Client: My target is 4a-hydroxytetrahydrobiopterin dehydratase from an unclassified Hydrogenobaculum.

Target sequence: MEKLENGWIKNGKSITKTYFLENWDNITEFLIFITNLIKELDHHPDILFHTASKSITIFLTTHSSSGISEKDFEFAKRLDDWMMEHTQ

Starting nanobody, numbered sequentially: QVQLVESGGGLVQPGRSLRLSCAASGYISKYSRMAWYRQAPGKQRELVASIVTETFKKYADSVKGRFTISRDNGKNTVYLQMNSLKPEDTAVYYCNVGYKGYWGQGTQVTVSS

This is the structural model for those sequences.
Amino acid sequence: MEKLENGWIKNGKSITKTYFLENWDNITEFLIFITNLIKELDHHPDILFHTASKSITIFLTTHSSSGISEKDFEFAKRLDDWMMEHTQ
Amino acid sequence: QVQLVESGGGLVQPGRSLRLSCAASGYISKYSRMAWYRQAPGKQRELVASIVTETFKKYADSVKGRFTISRDNGKNTVYLQMNSLKPEDTAVYYCNVGYKGYWGQGTQVTVSS
């Protein structure tokens, strides 16, 4: 596995990151953002929501490119930008 | 770098209305949470209203039914329509994007005879 910038980890043909949220309102707002982003970009990451730890893990890959593509990096950047605005 | 500029504040009599606007310059995430907070002298800043989408809004109990938050994503602008104003609404009103993200400088609202 390979560590990338901003906490993303490359694992073969995918990149992944886990976000930890402070409270349920933040979780709700992040999920709303994610679903709207999926619709906007027409790109569908796998998502693991671990409710006990208030964390969301995002797995990004592009099957038509047989690996990681610009779509994955665009999605990742939008997630990171949102998190910067909504935590701190 | 994002700057938030509030406008629409002023001195009004009780029972009147004001409409606050907050325009963002620069980049903010699409679908960001936008909100209005207020702070009266000697009080802590408190949430007045927040919006993520037109179907996901929150209001403080003290303003529910009187104030309406809305946004125009095409203009990166959030609004607060304040009806039936009371002296207790007197405060500096701040625009916010994200909880701890970006804050405006504030606009004064004074409700007094």

Consultant: All structures and binding effects here come from computed models of the complex, not from measurements.

Client: Does the F56L mutant outperform the starting nanobody at binding?

Consultant: No, it is predicted to underperform badly. F56, in CDR2, rests against the target's T28 and I32, and with leucine there is no reliable pose. Leucine is still hydrophobic, so the loss may lie in the ring's broad, flat face.

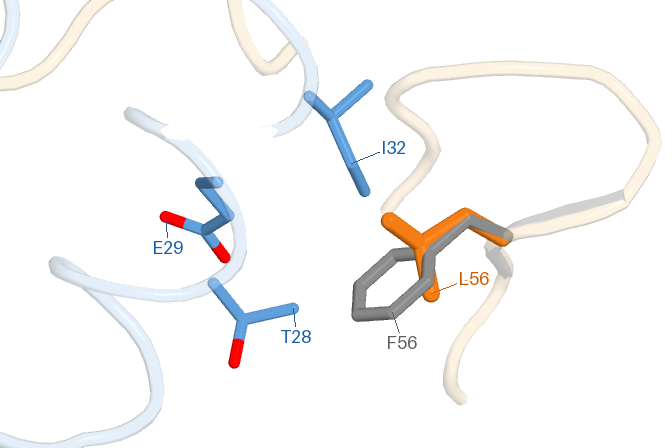
F56L laid onto the earlier pose, with the old side chain gray, the new one orange and target T28, E29 and I32 blue. These views use one predicted model apiece and draw its polar contacts as dashes; the description keeps to bonds found in a majority of the models.

Client: Can you tell me whether Y27N damages the interface?

Consultant: Yes, predicted binding suffers severely. Y27, in CDR1, lies against the target's D81, and the mutant finds no convincing placement. Asparagine may be too short to replace that contact.

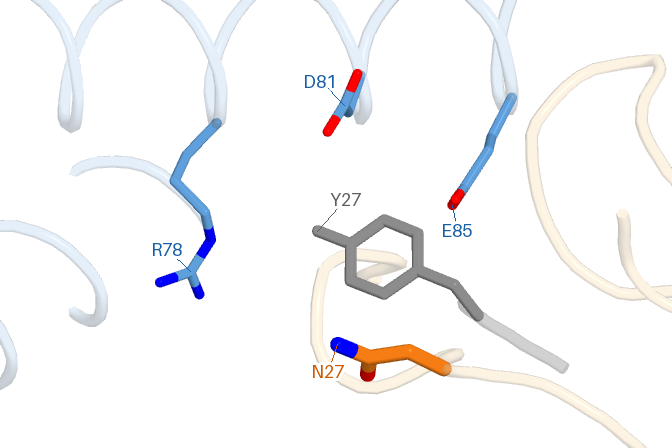
Y27N laid onto the earlier pose, near target R78, D81 and E85.

Client: Does F56Q make the association less stable?

Consultant: Yes, far less stable in the prediction, with no dependable pose. A flexible, polar side chain serves no better than leucine, which suggests that the target's T28 and I32 favor an aromatic partner.

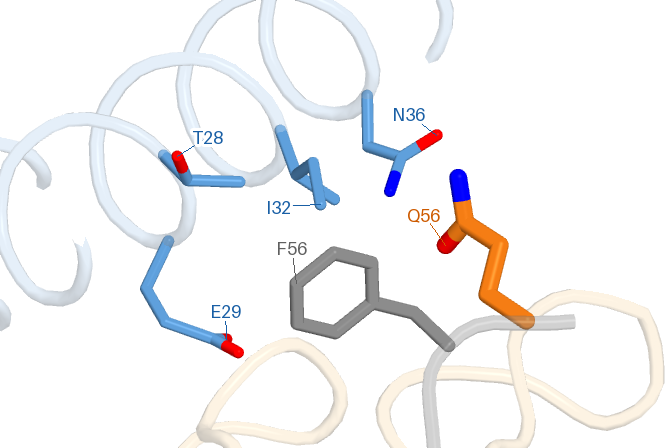
F56Q with target T28, E29, I32 and N36.

Client: Does Y31D bind better than the starting design?

Consultant: No, it is expected to bind much worse. This CDR1 tyrosine covers the target's F33 and N36 and hydrogen-bonds to E40. Aspartate gives no trustworthy pose, plausibly because it removes the ring and brings a negative charge near that glutamate.

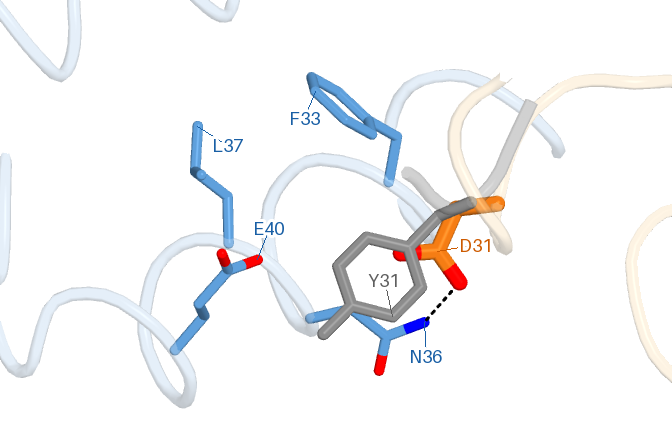
Y31D with target F33, N36, L37 and E40.

Client: Would G98R harm the interface?

Consultant: Yes, modelled binding suffers greatly. G98, in CDR3, only grazes the target's E85 and H86. Arginine might seem a good partner for the glutamate, but no credible pose emerges, perhaps for lack of room.

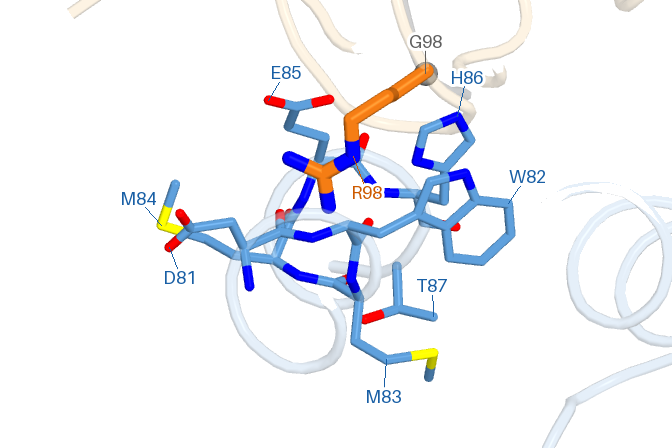
G98R laid onto the earlier pose, beside target residues D81 through T87.

Client: Does G101A destabilize the complex?

Consultant: Yes, the predicted complex is much less stable and has no well-defined pose. This CDR3 glycine hardly meets the target's E85, so contacts don't explain it. The loop's shape may be sensitive here.

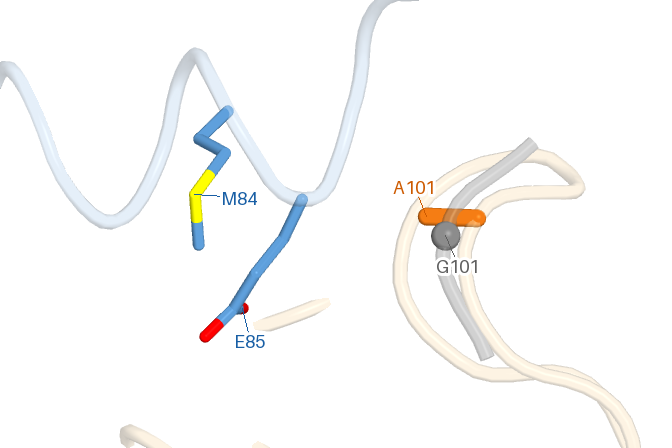
G101A laid onto the earlier pose, near target M84 and E85.

Client: Does Y31W outperform the starting design?

Consultant: Yes, it is predicted to outperform it. Tryptophan keeps the packing on the target's F33 and N36 and lies against E40 instead of hydrogen-bonding to it, while the binder's K30 gains a salt bridge to E40. The larger ring probably covers this helix better. This mutant becomes the template.

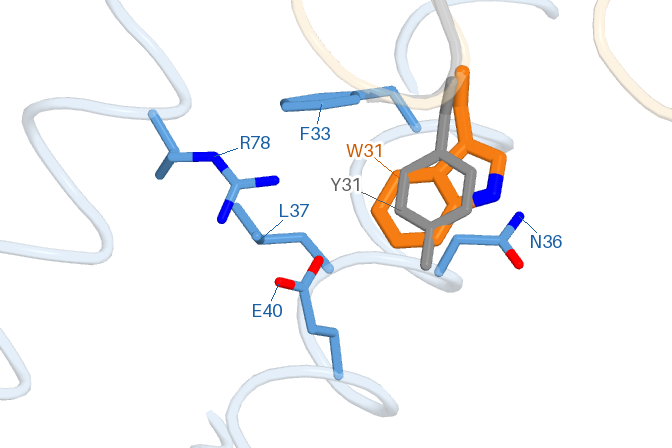
Y31W with target F33, N36, L37, E40 and R78.

Client: Does F56Y damage the template's interface?

Consultant: No, the prediction is that binding benefits. Tyrosine preserves the aromatic contact with the target's T28 and I32, though the binder's R33 loses its packing against target E29. No new contact accounts for the gain. F56Y joins Y31W in the template.

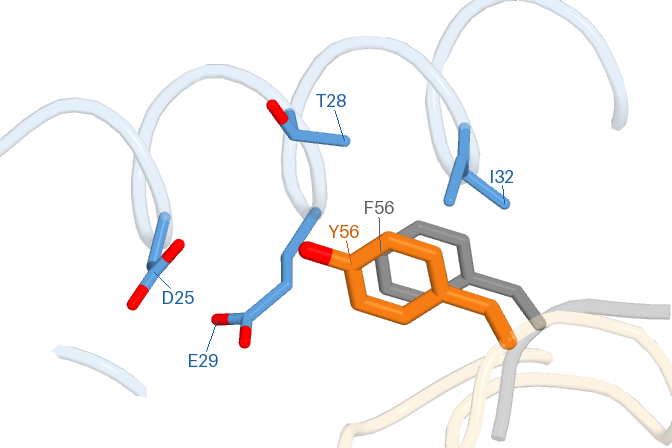
F56Y with target D25, T28, E29 and I32.

Client: Does Y99G make the association less stable?

Consultant: No, computed stability is about the same. Y99, in CDR3, packs and hydrogen-bonds with the target's N26 and E29, whereas glycine holds no lasting contact. The binder may compensate, since its R33 settles back against E29 and its K100 forms a salt bridge with target E22. The template keeps tyrosine.

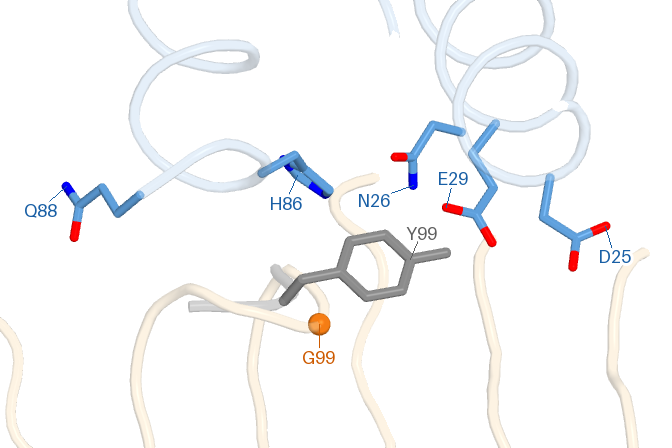
Y99G with target D25, N26, E29, H86 and Q88.

Client: Does K100R beat the template at binding?

Consultant: No, they are predicted to perform alike. The CDR3 lysine leans on the target's Q88, while arginine merely brushes M84, E85 and T87, and the binder's Y99 stops packing against target N26. Those lost contacts seem to matter little. Lysine stays.

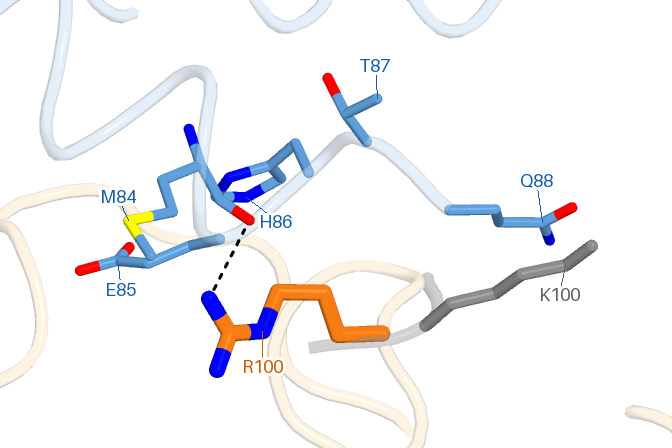
K100R with target residues M84 through Q88.

Client: Can you tell me whether G98N hurts the interface?

Consultant: Yes, binding is expected to suffer heavily. Asparagine packs and hydrogen-bonds with the target's E85 and H86, which glycine scarcely reaches, and the binder's Y99 gains contact with H86. But CDR1 pays: Y27 loses target D81, and S29 loses W82 and its backbone hydrogen bond to E85. A side chain here seems to push the neighboring loop out of place.

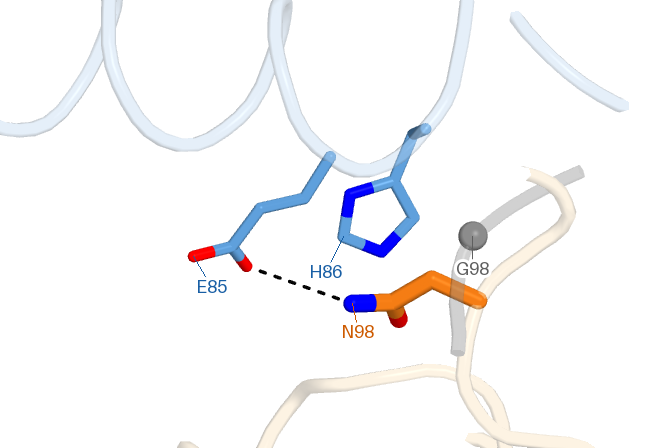
G98N with target E85 and H86.

Client: Does S29D weaken the association?

Consultant: Yes, it is less stable in the model. S29, in CDR1, sits against the target's W82 and hydrogen-bonds to E85 through both backbone and side chain. Aspartate trades these for F33 packing and a salt bridge to R78. The binder's Y99 picks up target H86, but Y27 loses D81. The salt bridge apparently cannot replace serine's close fit.

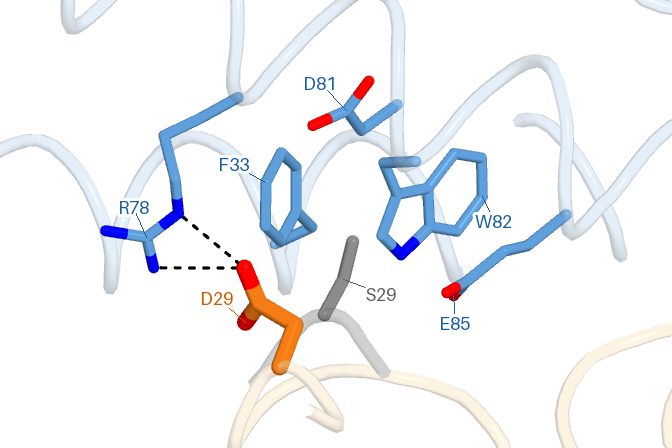
S29D with target F33, R78, D81, W82 and E85.

Client: Does S32A outperform the template?

Consultant: Yes, it is predicted to bind better. In the template, this CDR1 serine only skims the target's W82, E85 and H86, and alanine does likewise, so contacts don't explain the gain. Shedding a poorly satisfied hydroxyl is one possibility. S32A is carried forward.

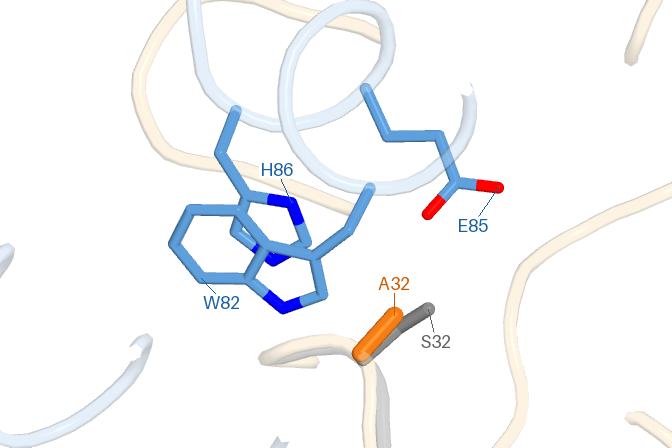
S32A with target W82, E85 and H86.

Client: Would G101P damage the interface?

Consultant: No, modelled binding improves. Proline gives up glycine's faint contact with the target's E85, but the binder's Y99 gains a backbone-to-backbone hydrogen bond with E85, and K100 shifts from Q88 onto E85. Proline may hold CDR3 in a useful shape that alanine did not supply in the starting design. It enters the template.

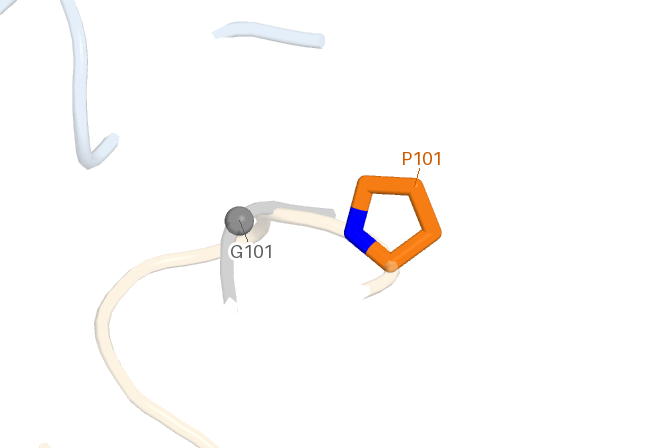
G101P, with the old binder laid onto the new pose and no target residue close enough to draw.

Client: Does A32Y make the complex less stable?

Consultant: Yes, predicted stability falls. Tyrosine presses on the target's F33, W82, E85 and H86, far more contact than alanine makes. However, the binder's Y27 loses its packing and hydrogen bond with target D81, and S29 comes off W82. The bulk probably displaces the rest of CDR1.

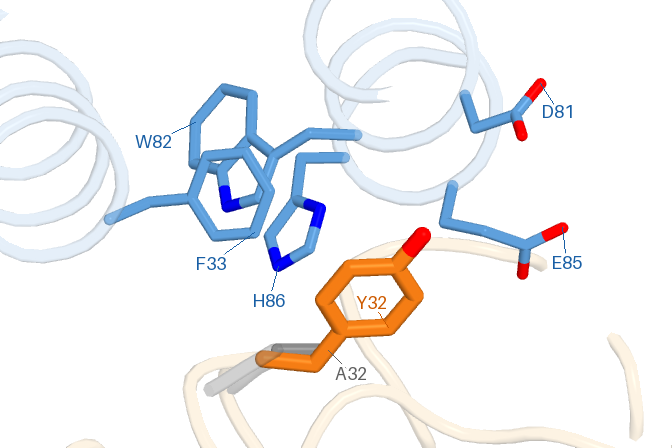
A32Y with target F33, D81, W82, E85 and H86.

Client: Does Y99D bind better than the template?

Consultant: No, it is predicted to be far worse. Y99 now touches the target's E29 and H86 and hydrogen-bonds to E29 and the E85 backbone, while aspartate yields no reliable pose. Glycine was tolerated in an earlier template, so the trouble may be a negative charge near those glutamates more than the missing ring.

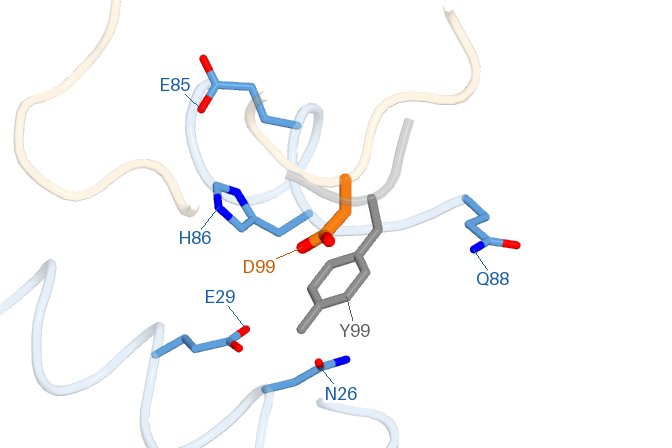
Y99D laid onto the earlier pose, near target N26, E29, E85, H86 and Q88.

Client: Does S29K harm the interface?

Consultant: Yes, computed binding drops sharply. Lysine forms a salt bridge with the target's D81 but forfeits serine's packing on F33 and W82 and its hydrogen bonds to E85. The binder's Y27 also loses D81, and W31 loses target L37. With both charges faring poorly, this site appears to suit a small, neutral hydrogen bonder.

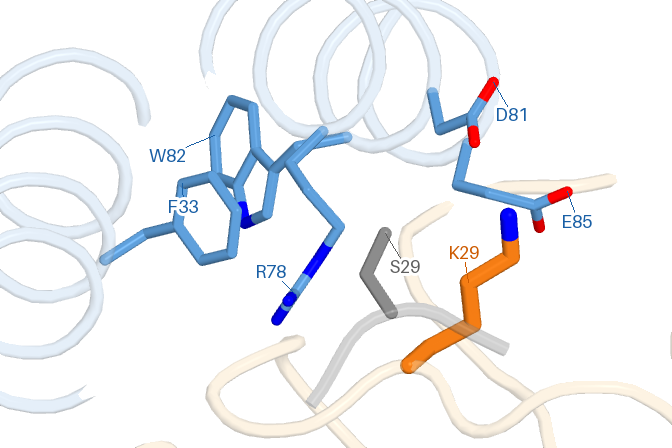
S29K with target F33, R78, D81, W82 and E85.

Client: Does T53Q destabilize the association?

Consultant: Yes, it is expected to be much less stable. T53, in CDR2, makes only glancing contact with the target's I32 and N36, yet glutamine leaves no convincing pose. So little contact cannot explain this, though the branched threonine may support the loop's shape.

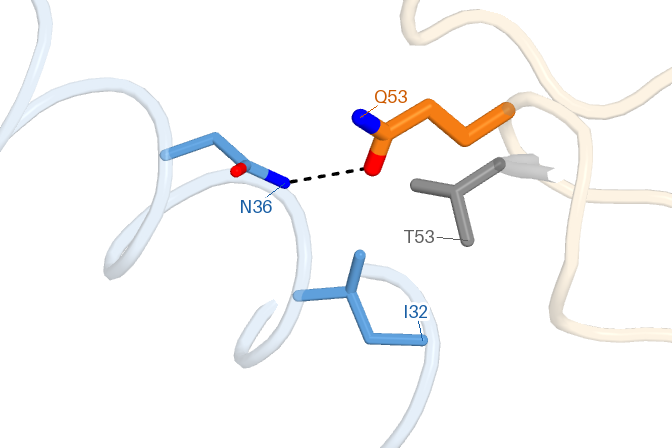
T53Q with target I32 and N36.

Client: Does W31F outperform the template?

Consultant: No, it underperforms in the prediction. Tryptophan spans the target's F33, N36, L37 and E40, whereas phenylalanine reaches only F33 and N36. The extent of the ring seems to count, so tryptophan stays.

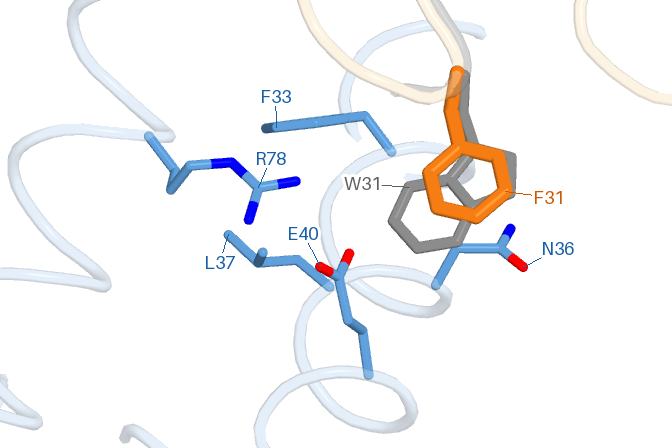
W31F with target F33, N36, L37, E40 and R78.

Client: Which design comes out best overall?

Consultant: The Y31W/S32A/F56Y/G101P mutant, which has a confidently modelled interface and is predicted to bind far better than the starting nanobody.

Its sequence is: QVQLVESGGGLVQPGRSLRLSCAASGYISKWARMAWYRQAPGKQRELVASIVTETYKKYADSVKGRFTISRDNGKNTVYLQMNSLKPEDTAVYYCNVGYKPYWGQGTQVTVSS

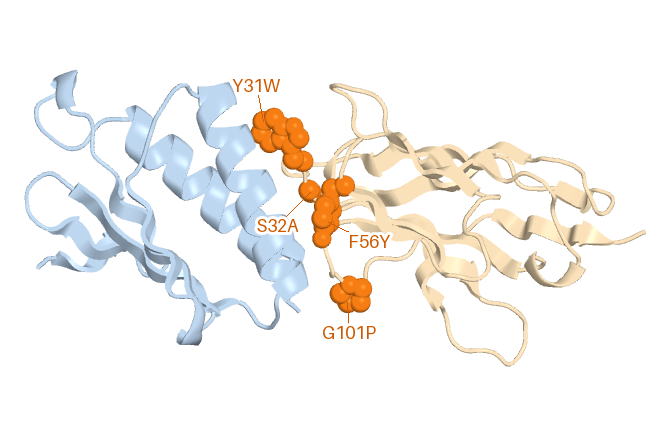
The final complex, with the target pale blue, the binder pale orange and the side chains that differ from the start as orange spheres.

Client: What does this target want from a binder?

Consultant: The predictions favor aromatic rings against its helices: binder W31 across F33, N36, L37 and E40, Y56 on T28 and I32, and Y27 on D81. They also favor serine at binder position 29, nestled against the target's W82 and hydrogen-bonded to E85. The binder's R33 and K58 form salt bridges with target E29 and D25, though neither is tested by mutation.

Around these contacts, the models prefer a binder with alanine at 32, glycine at 98, threonine at 53 and proline at 101. Position 100 accepts lysine or arginine.

They disfavor losing the ring at binder position 27, 31 or 56, either charge at 29, aspartate at 99, and bulk at 32 or 98. New contacts tend to be a poor bargain when they cost CDR1 its hold on the target's D81, W82 and E85.